Biochemist: How does a small protein grip a site where arginine and lysine sit among aromatic rings and exposed backbone? The target is a bacterial plasmid addiction system poison protein, and the partner is an 84-residue minibinder.

Target sequence: MKYQCIFTKNAEKEFSKIDSYQQKKIDTWIIHNLKNCIVPRQYGKSLSGQLQRYWSYRVGNYRIICEIDDENKRIYIMTIGHRSDIYDKMIREEDILYETEKIEDEY

Starting binder: MYSAKGEELFERLWALYKKYKKQSFPEVEAYARETIQRLVAAGLEAEVEAKIERIAELDAAGASDDEVEDAIGALFRLLQDFNQ

This is the structural model for those sequences.
């Protein structure tokens, strides 16, 4: 059973701030590895502590932070950012991540 | 049909995988084992072995965890491409 990959509005906002060269690398990685994948956890790793509900994929110095919904076979991309500041930002803005809208269009 | 070569390649991969991944999921393990067996049956064992050797080389050289994990990812990319 293949997983559907879905951006949140927060992830779209954060992705738009990244330069176009890195956007292309990240987009290519998502399309090739996550879109319609059968085993989403073959890549990436779980986060720890306050962030343990999130799954993290790495593309160079960038991180794609997800929630994996196994029941509905969906990978929700919650935010994307540079490794140097993404985790502190997630902690500061936890309410934004909890409240962000999931975009119904398939990625 | 399961082969001894396929099982050997899977066990080599899985020893390295567990060293660098602190979590192991049964569905990932089954996926890797079954797909490697199918690749061997298709005559593509040399491609699987080359990816595993790259992981082993980086591990032995003391490469960063990121570098080793990238090499592991390249192997899983090969598995996923085969299963398209």
């Amino acid at each position: 059973m293949k997983y559907q990959c879905i951006f949140t509005k927060n992830a779209e906002k954060e992705f738009s701030k990244i330069d176009s060269y890195q956007q292309k690398k990240i987009d290519t990685w998502i399309i090739h590895n996550l879109k319609n994948c059968i085993v989403p956890r073959q890549y990436g790793k779980s986060l720890s502590g306050q962030l343990q509900r999130y799954w993290s994929y790495r593309v160079g110095n960038y991180r794609i932070i997800c929630e994996i919904d196994d029941e509905n076979k969906r990978i929700y991309i919650m935010t994307i950012g540079h490794r140097s500041d993404i985790y502190d930002k997630m902690i500061r803005e936890e309410d934004i991540l909890y409240e962000t809208e999931k975009i119904e269009d398939e990625y | 049909m399961y082969s001894a070569k396929g099982e050997e390649l899977f066990e080599r991969l899985w020893a390295l995988y567990k060293k660098y991944k602190k979590q192991s999921f049964p569905e990932v393990e089954a996926y890797a084992r079954e797909t490697i067996q199918r690749l061997v049956a298709a005559g593509l064992e040399a491609e699987v072995e080359a990816k595993i050797e790259r992981i082993a080389e980086l591990d032995a050289a003391g490469a960063s965890d990121d570098e080793v994990e990238d090499a592991i990812g390249a192997l899983f990319r090969l598995l996923q491409d085969f299963n398209q």

Structural biologist: It has to repay the cost of stripping water from those polar groups. The structures here are predicted, and the binding verdicts are computed from them, not measured. Each design is compared with the reference, the best binder so far.

Biochemist: Is Val28→Leu harmful or helpful to the complex?

Structural biologist: Very harmful, by prediction. Val28, in the binder's second helix, nestles against target Val39, Arg41 and Gln42. With leucine, no reliable binding arrangement emerges, perhaps because the longer side chain lacks room.

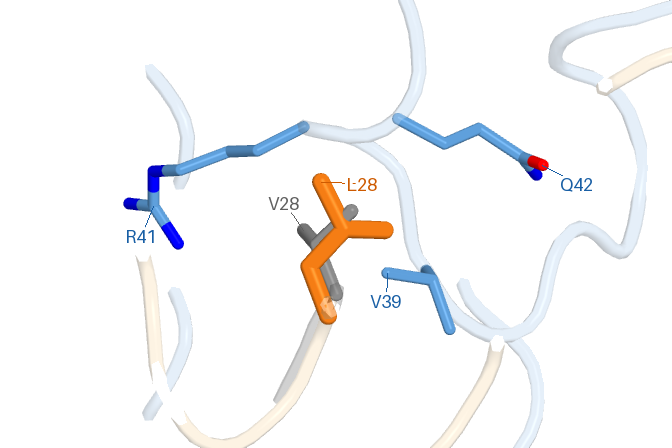
Val28→Leu laid onto the earlier pose beside target Val39, Arg41 and Gln42, with the old side chain gray, the new orange and the target's residues blue. The close-ups each come from a single predicted structure, whose polar contacts are dashed; a bond that most other predictions lack is treated as absent in the text.

Biochemist: Would Gln23→Arg + Phe76→Leu help or hurt?

Structural biologist: It is predicted to hurt. The binder's loop residue Gln23 hydrogen-bonds to target Ser46, which arginine only grazes. Leu76 still meets target Gln42 and Tyr43, though it is smaller than phenylalanine. Either mutation could be responsible.

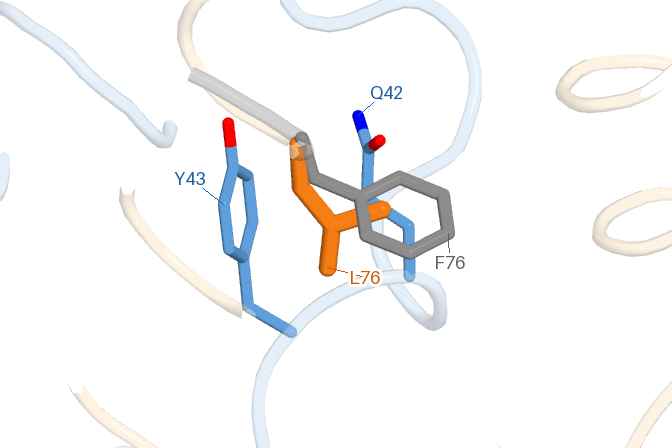
Phe76→Leu beside target Gln42 and Tyr43.

Biochemist: Does Glu69→Trp + Asp70→Ser outperform the reference?

Structural biologist: No, it is expected to underperform badly. In the binder's fourth helix, Asp70 forms a salt bridge with target Arg58, and Glu69 brushes the same arginine. The variant has no dependable placement, plausibly because both negative charges are gone.

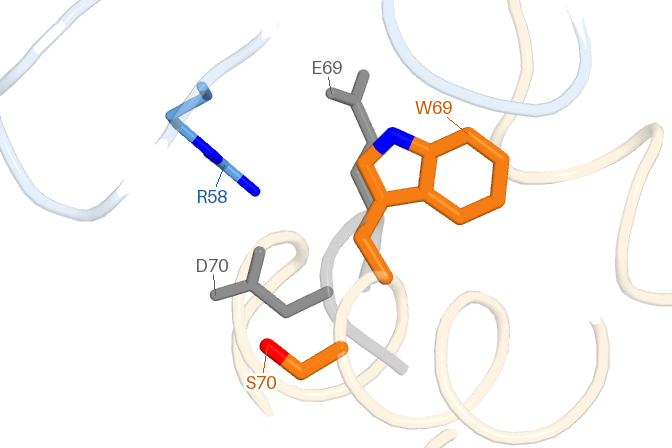
Glu69→Trp + Asp70→Ser beside target Arg58.

Biochemist: How does Asp66→Gln affect the thermodynamic favorability of binding?

Structural biologist: Predicted favorability goes down. Binder Asp66 engages target Arg58 through packing, a backbone hydrogen bond and a salt bridge. Neutral glutamine keeps only the packing, suggesting that the polar contacts matter.

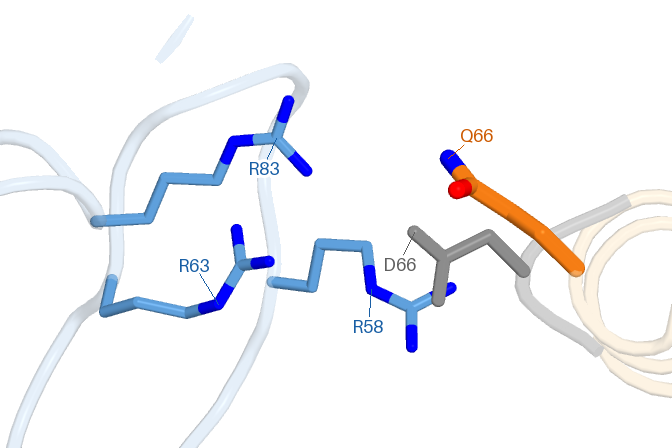
Asp66→Gln with target Arg58, Arg63 and Arg83.

Biochemist: Does Asp70→Leu + Arg77→Gln bind more tightly?

Structural biologist: No, modelled binding is far weaker. Gln77 preserves arginine's hydrogen bond and packing with target His32, but Leu70 trades the salt bridge to target Arg58 for a glancing contact. That makes position 70 the likelier cause, though the pair cannot prove it.

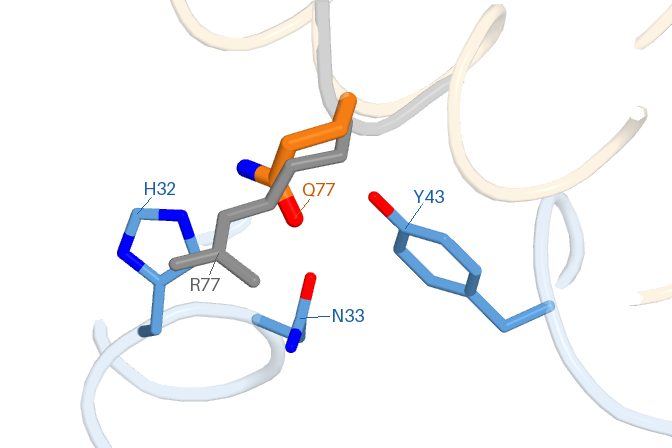
Arg77→Gln with target His32, Asn33 and Tyr43.

Biochemist: Is Tyr31→Gln helpful or harmful?

Structural biologist: Severely harmful in the prediction. Tyr31, on the binder's second helix, rests against target Val39, and with glutamine the docking becomes uncertain. A flexible amide probably cannot replace a broad ring against that nonpolar side chain.

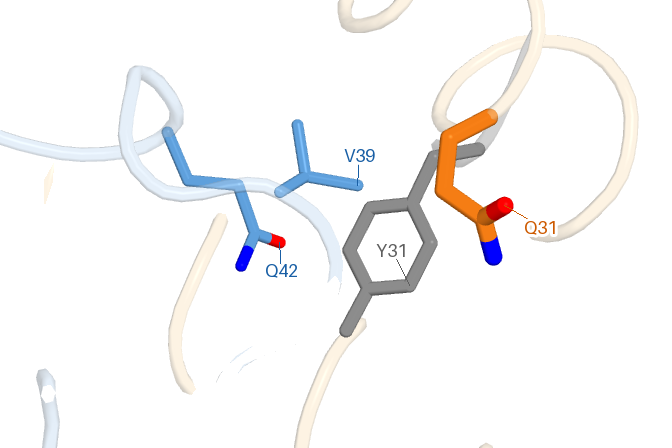
Tyr31→Gln beside target Val39 and Gln42.

Biochemist: Would Lys21→Leu help or hurt the interaction?

Structural biologist: It helps predicted binding and becomes the reference. Lys21, in the binder's first helix, hydrogen-bonds to the backbone of target Gly44; leucine instead lies against target Lys45. Binder Gln23 leaves target Ser46 to take over the Gly44 bond and touch Lys45, while binder Glu69 gains a salt bridge to Lys45. Removing a positive charge beside that lysine may favor this rearrangement.

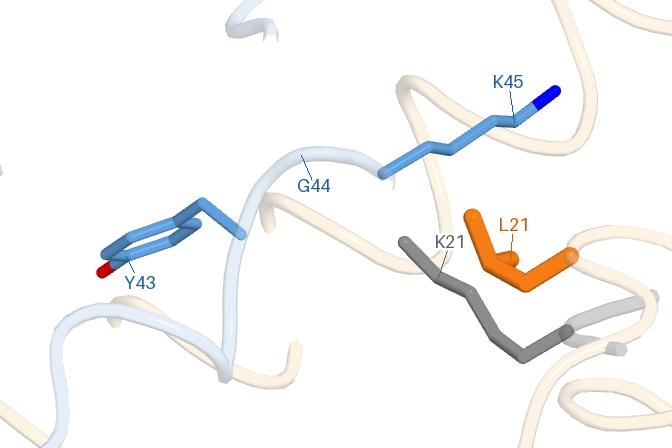
Lys21→Leu with target Tyr43, Gly44 and Lys45.

Biochemist: Does Met1→Gln + Phe25→Ile outperform this reference?

Structural biologist: Yes, it is predicted to, and both mutations carry forward. Binder position 1 makes no lasting target contact either way, while loop residue 25 leans on target Trp55 before and after. Isoleucine may fit that ring better, but the contacts don't assign credit. Binder Glu27 also gains packing against target Val39.

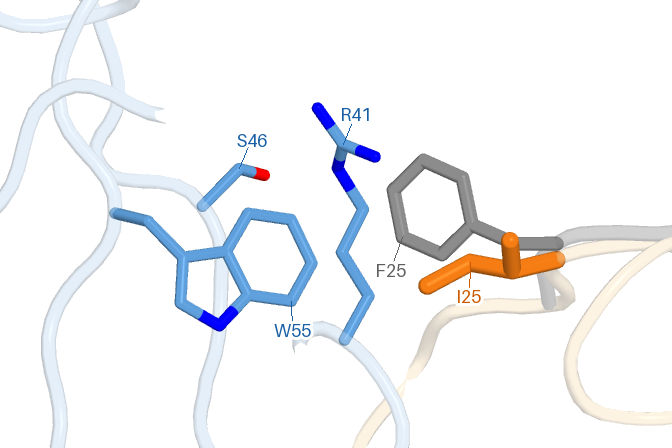
Phe25→Ile with target Arg41, Ser46 and Trp55.

Biochemist: What does Tyr31→Ser + Gln80→Tyr do to the favorability of binding?

Structural biologist: It falls sharply, as computed. Binder Tyr31 now contacts target Val39 and Gln42, hydrogen-bonding to the latter. Gln80, in the fourth helix, bonds to target Gln42 and Tyr43 and the backbone of His32 and Asn33. The variant cannot be placed reliably; serine may be too small, and tyrosine may be unable to reproduce the amide's network.

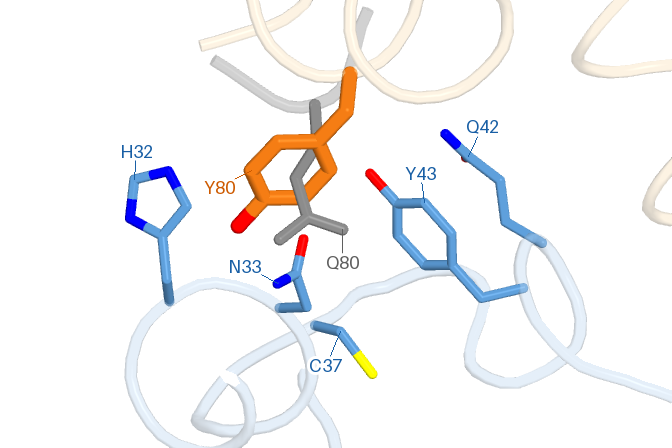
Gln80→Tyr with target His32, Asn33, Cys37, Gln42 and Tyr43.

Biochemist: Does the Phe76→Lys design bind more tightly?

Structural biologist: No, expected binding is much weaker. Phe76, on the binder's fourth helix, covers target Gln42 and Tyr43, whereas lysine yields no convincing complex. Burying a charge where the ring sits is probably costly.

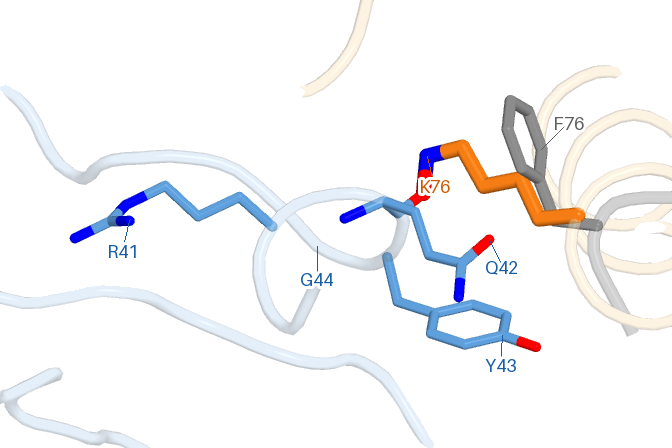
Phe76→Lys with target Arg41, Gln42, Tyr43 and Gly44.

Biochemist: Is Glu29→Ala harmful or helpful?

Structural biologist: Neither; the prediction is roughly neutral, and the reference stays. Neither side chain at this second-helix position holds a contact with the target, which likely explains the tolerance.

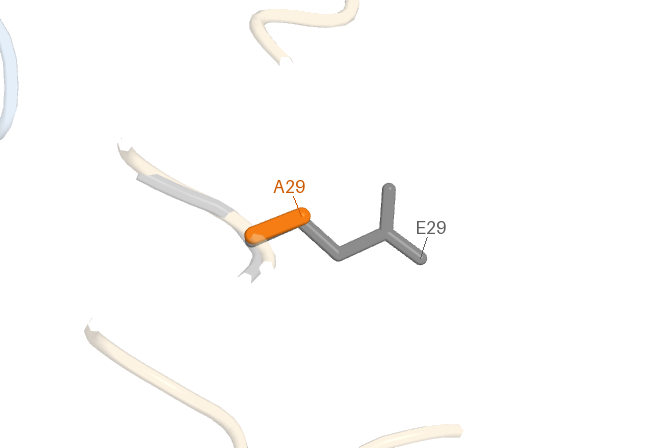
Glu29→Ala, with no target residue near enough to draw.

Biochemist: Would Tyr20→Leu help or hurt?

Structural biologist: It hurts predicted binding greatly. Tyr20, in the binder's first helix, only skims target Lys45, and leucine makes no persistent contact. Binder Leu21 also loses its packing on Lys45, and binder Arg77 its hydrogen bond to target Asn33. The ring's own contact hardly explains so large a drop; it may brace the binder's shape.

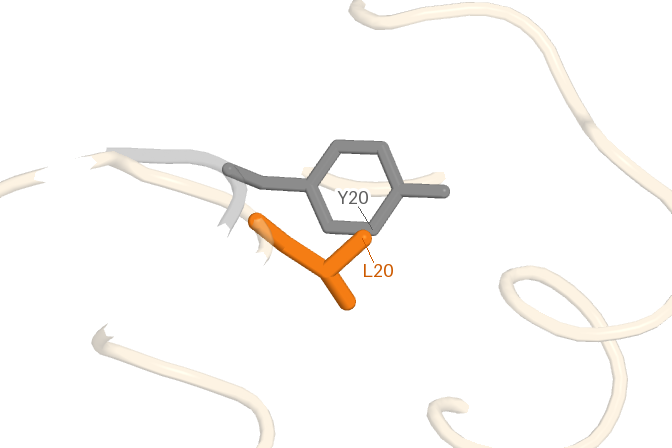
Tyr20→Leu, with no target residue near enough to draw.

Biochemist: Does Asp66→Gln, made in the current reference, outperform it?

Structural biologist: No, it underperforms in this prediction too. Binder Asp66 now forms its salt bridge with target Arg83. Glutamine retains the packing and backbone hydrogen bond with target Arg58 but loses that bridge, which points to the charge.

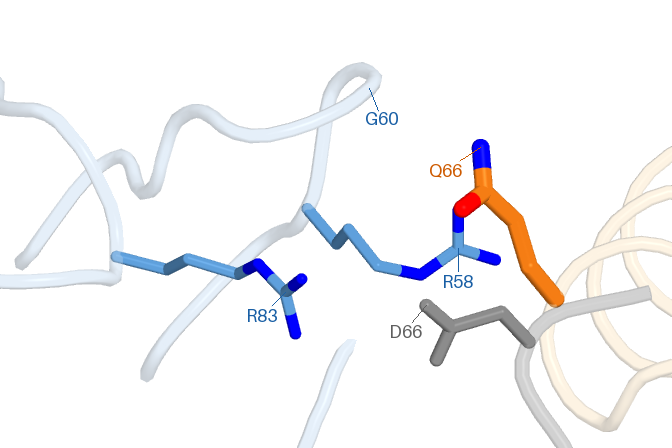
Asp66→Gln with target Arg58, Gly60 and Arg83.

Biochemist: How does binding favorability respond to Leu21→Phe + Asp66→His?

Structural biologist: It is essentially unaffected in the model, so neither mutation is kept. His66 holds the contacts with target Arg58 but loses the Arg83 bridge, and binder Arg77 loses its bond to target Asn33. Phe21 reaches target Gly44 as well as Lys45. That extra packing might offset the losses, or histidine might simply be better tolerated than glutamine.

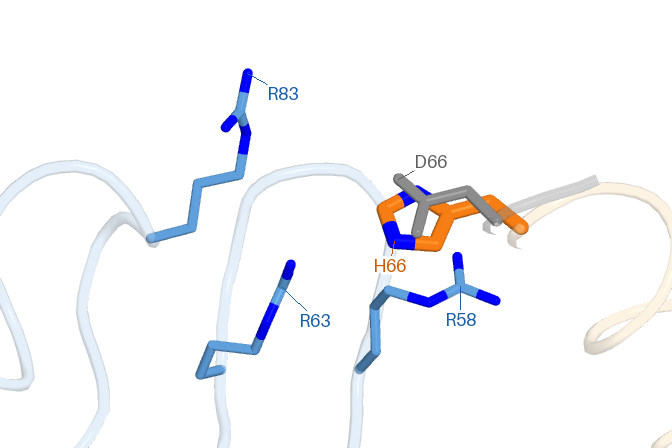
Asp66→His with target Arg58, Arg63 and Arg83.

Biochemist: Does Phe76→Pro give tighter binding?

Structural biologist: No, predicted binding is far weaker. The ring that meets target Gln42 and Tyr43 is gone, and the binder's placement is doubtful. Proline also lacks a backbone amide hydrogen, so it may distort the fourth helix.

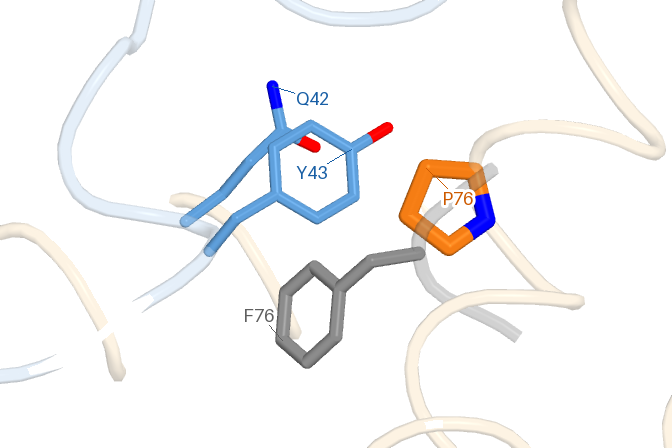
Phe76→Pro laid onto the earlier pose beside target Gln42 and Tyr43.

Biochemist: Is Asp70→Trp harmful or helpful to the complex?

Structural biologist: Strongly harmful, as modelled. The salt bridge to target Arg58 disappears, and tryptophan finds no stable contact in return. Together with the serine and leucine designs, this single mutation suggests that the binder needs a carboxylate here.

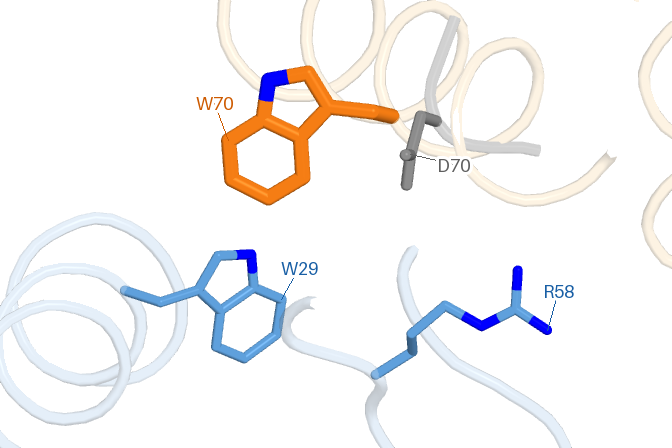
Asp70→Trp with target Trp29 and Arg58.

Biochemist: Which design is best overall?

Structural biologist: The one carrying Met1→Gln + Lys21→Leu + Phe25→Ile. Its interface is confidently modelled, and its predicted binding is far better than the starting binder's.

Final sequence: QYSAKGEELFERLWALYKKYLKQSIPEVEAYARETIQRLVAAGLEAEVEAKIERIAELDAAGASDDEVEDAIGALFRLLQDFNQ

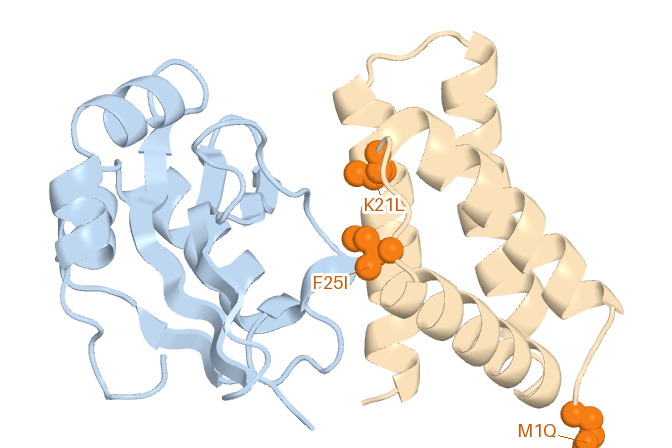
The final complex, with the target pale blue, the binder pale orange and the side chains that differ from the start as orange spheres.

Biochemist: So what does this target want from a binder?

Structural biologist: The predictions favor acids facing its basic residues: binder Asp70 against target Arg58 above all, and Asp66 against Arg83. Binder Glu69 bridges to target Lys45 and Arg58, though it is never changed alone.

They also favor closely fitted packing around target Val39, Arg41, Gln42 and Tyr43, supplied by the binder's compact Val28 and aromatic Tyr31 and Phe76, with the amide of Gln80 adding hydrogen bonds alongside. Binder position 21 does better with leucine than lysine beside target Lys45. Ile25 suits target Trp55, although its gain comes paired with Gln1, and binder Tyr20 is worth keeping despite its slight contact.

What the predictions discourage is removing the acid at binder position 70 or putting glutamine at 66, lengthening Val28, replacing the rings at 20 and 31, and placing lysine or proline at 76.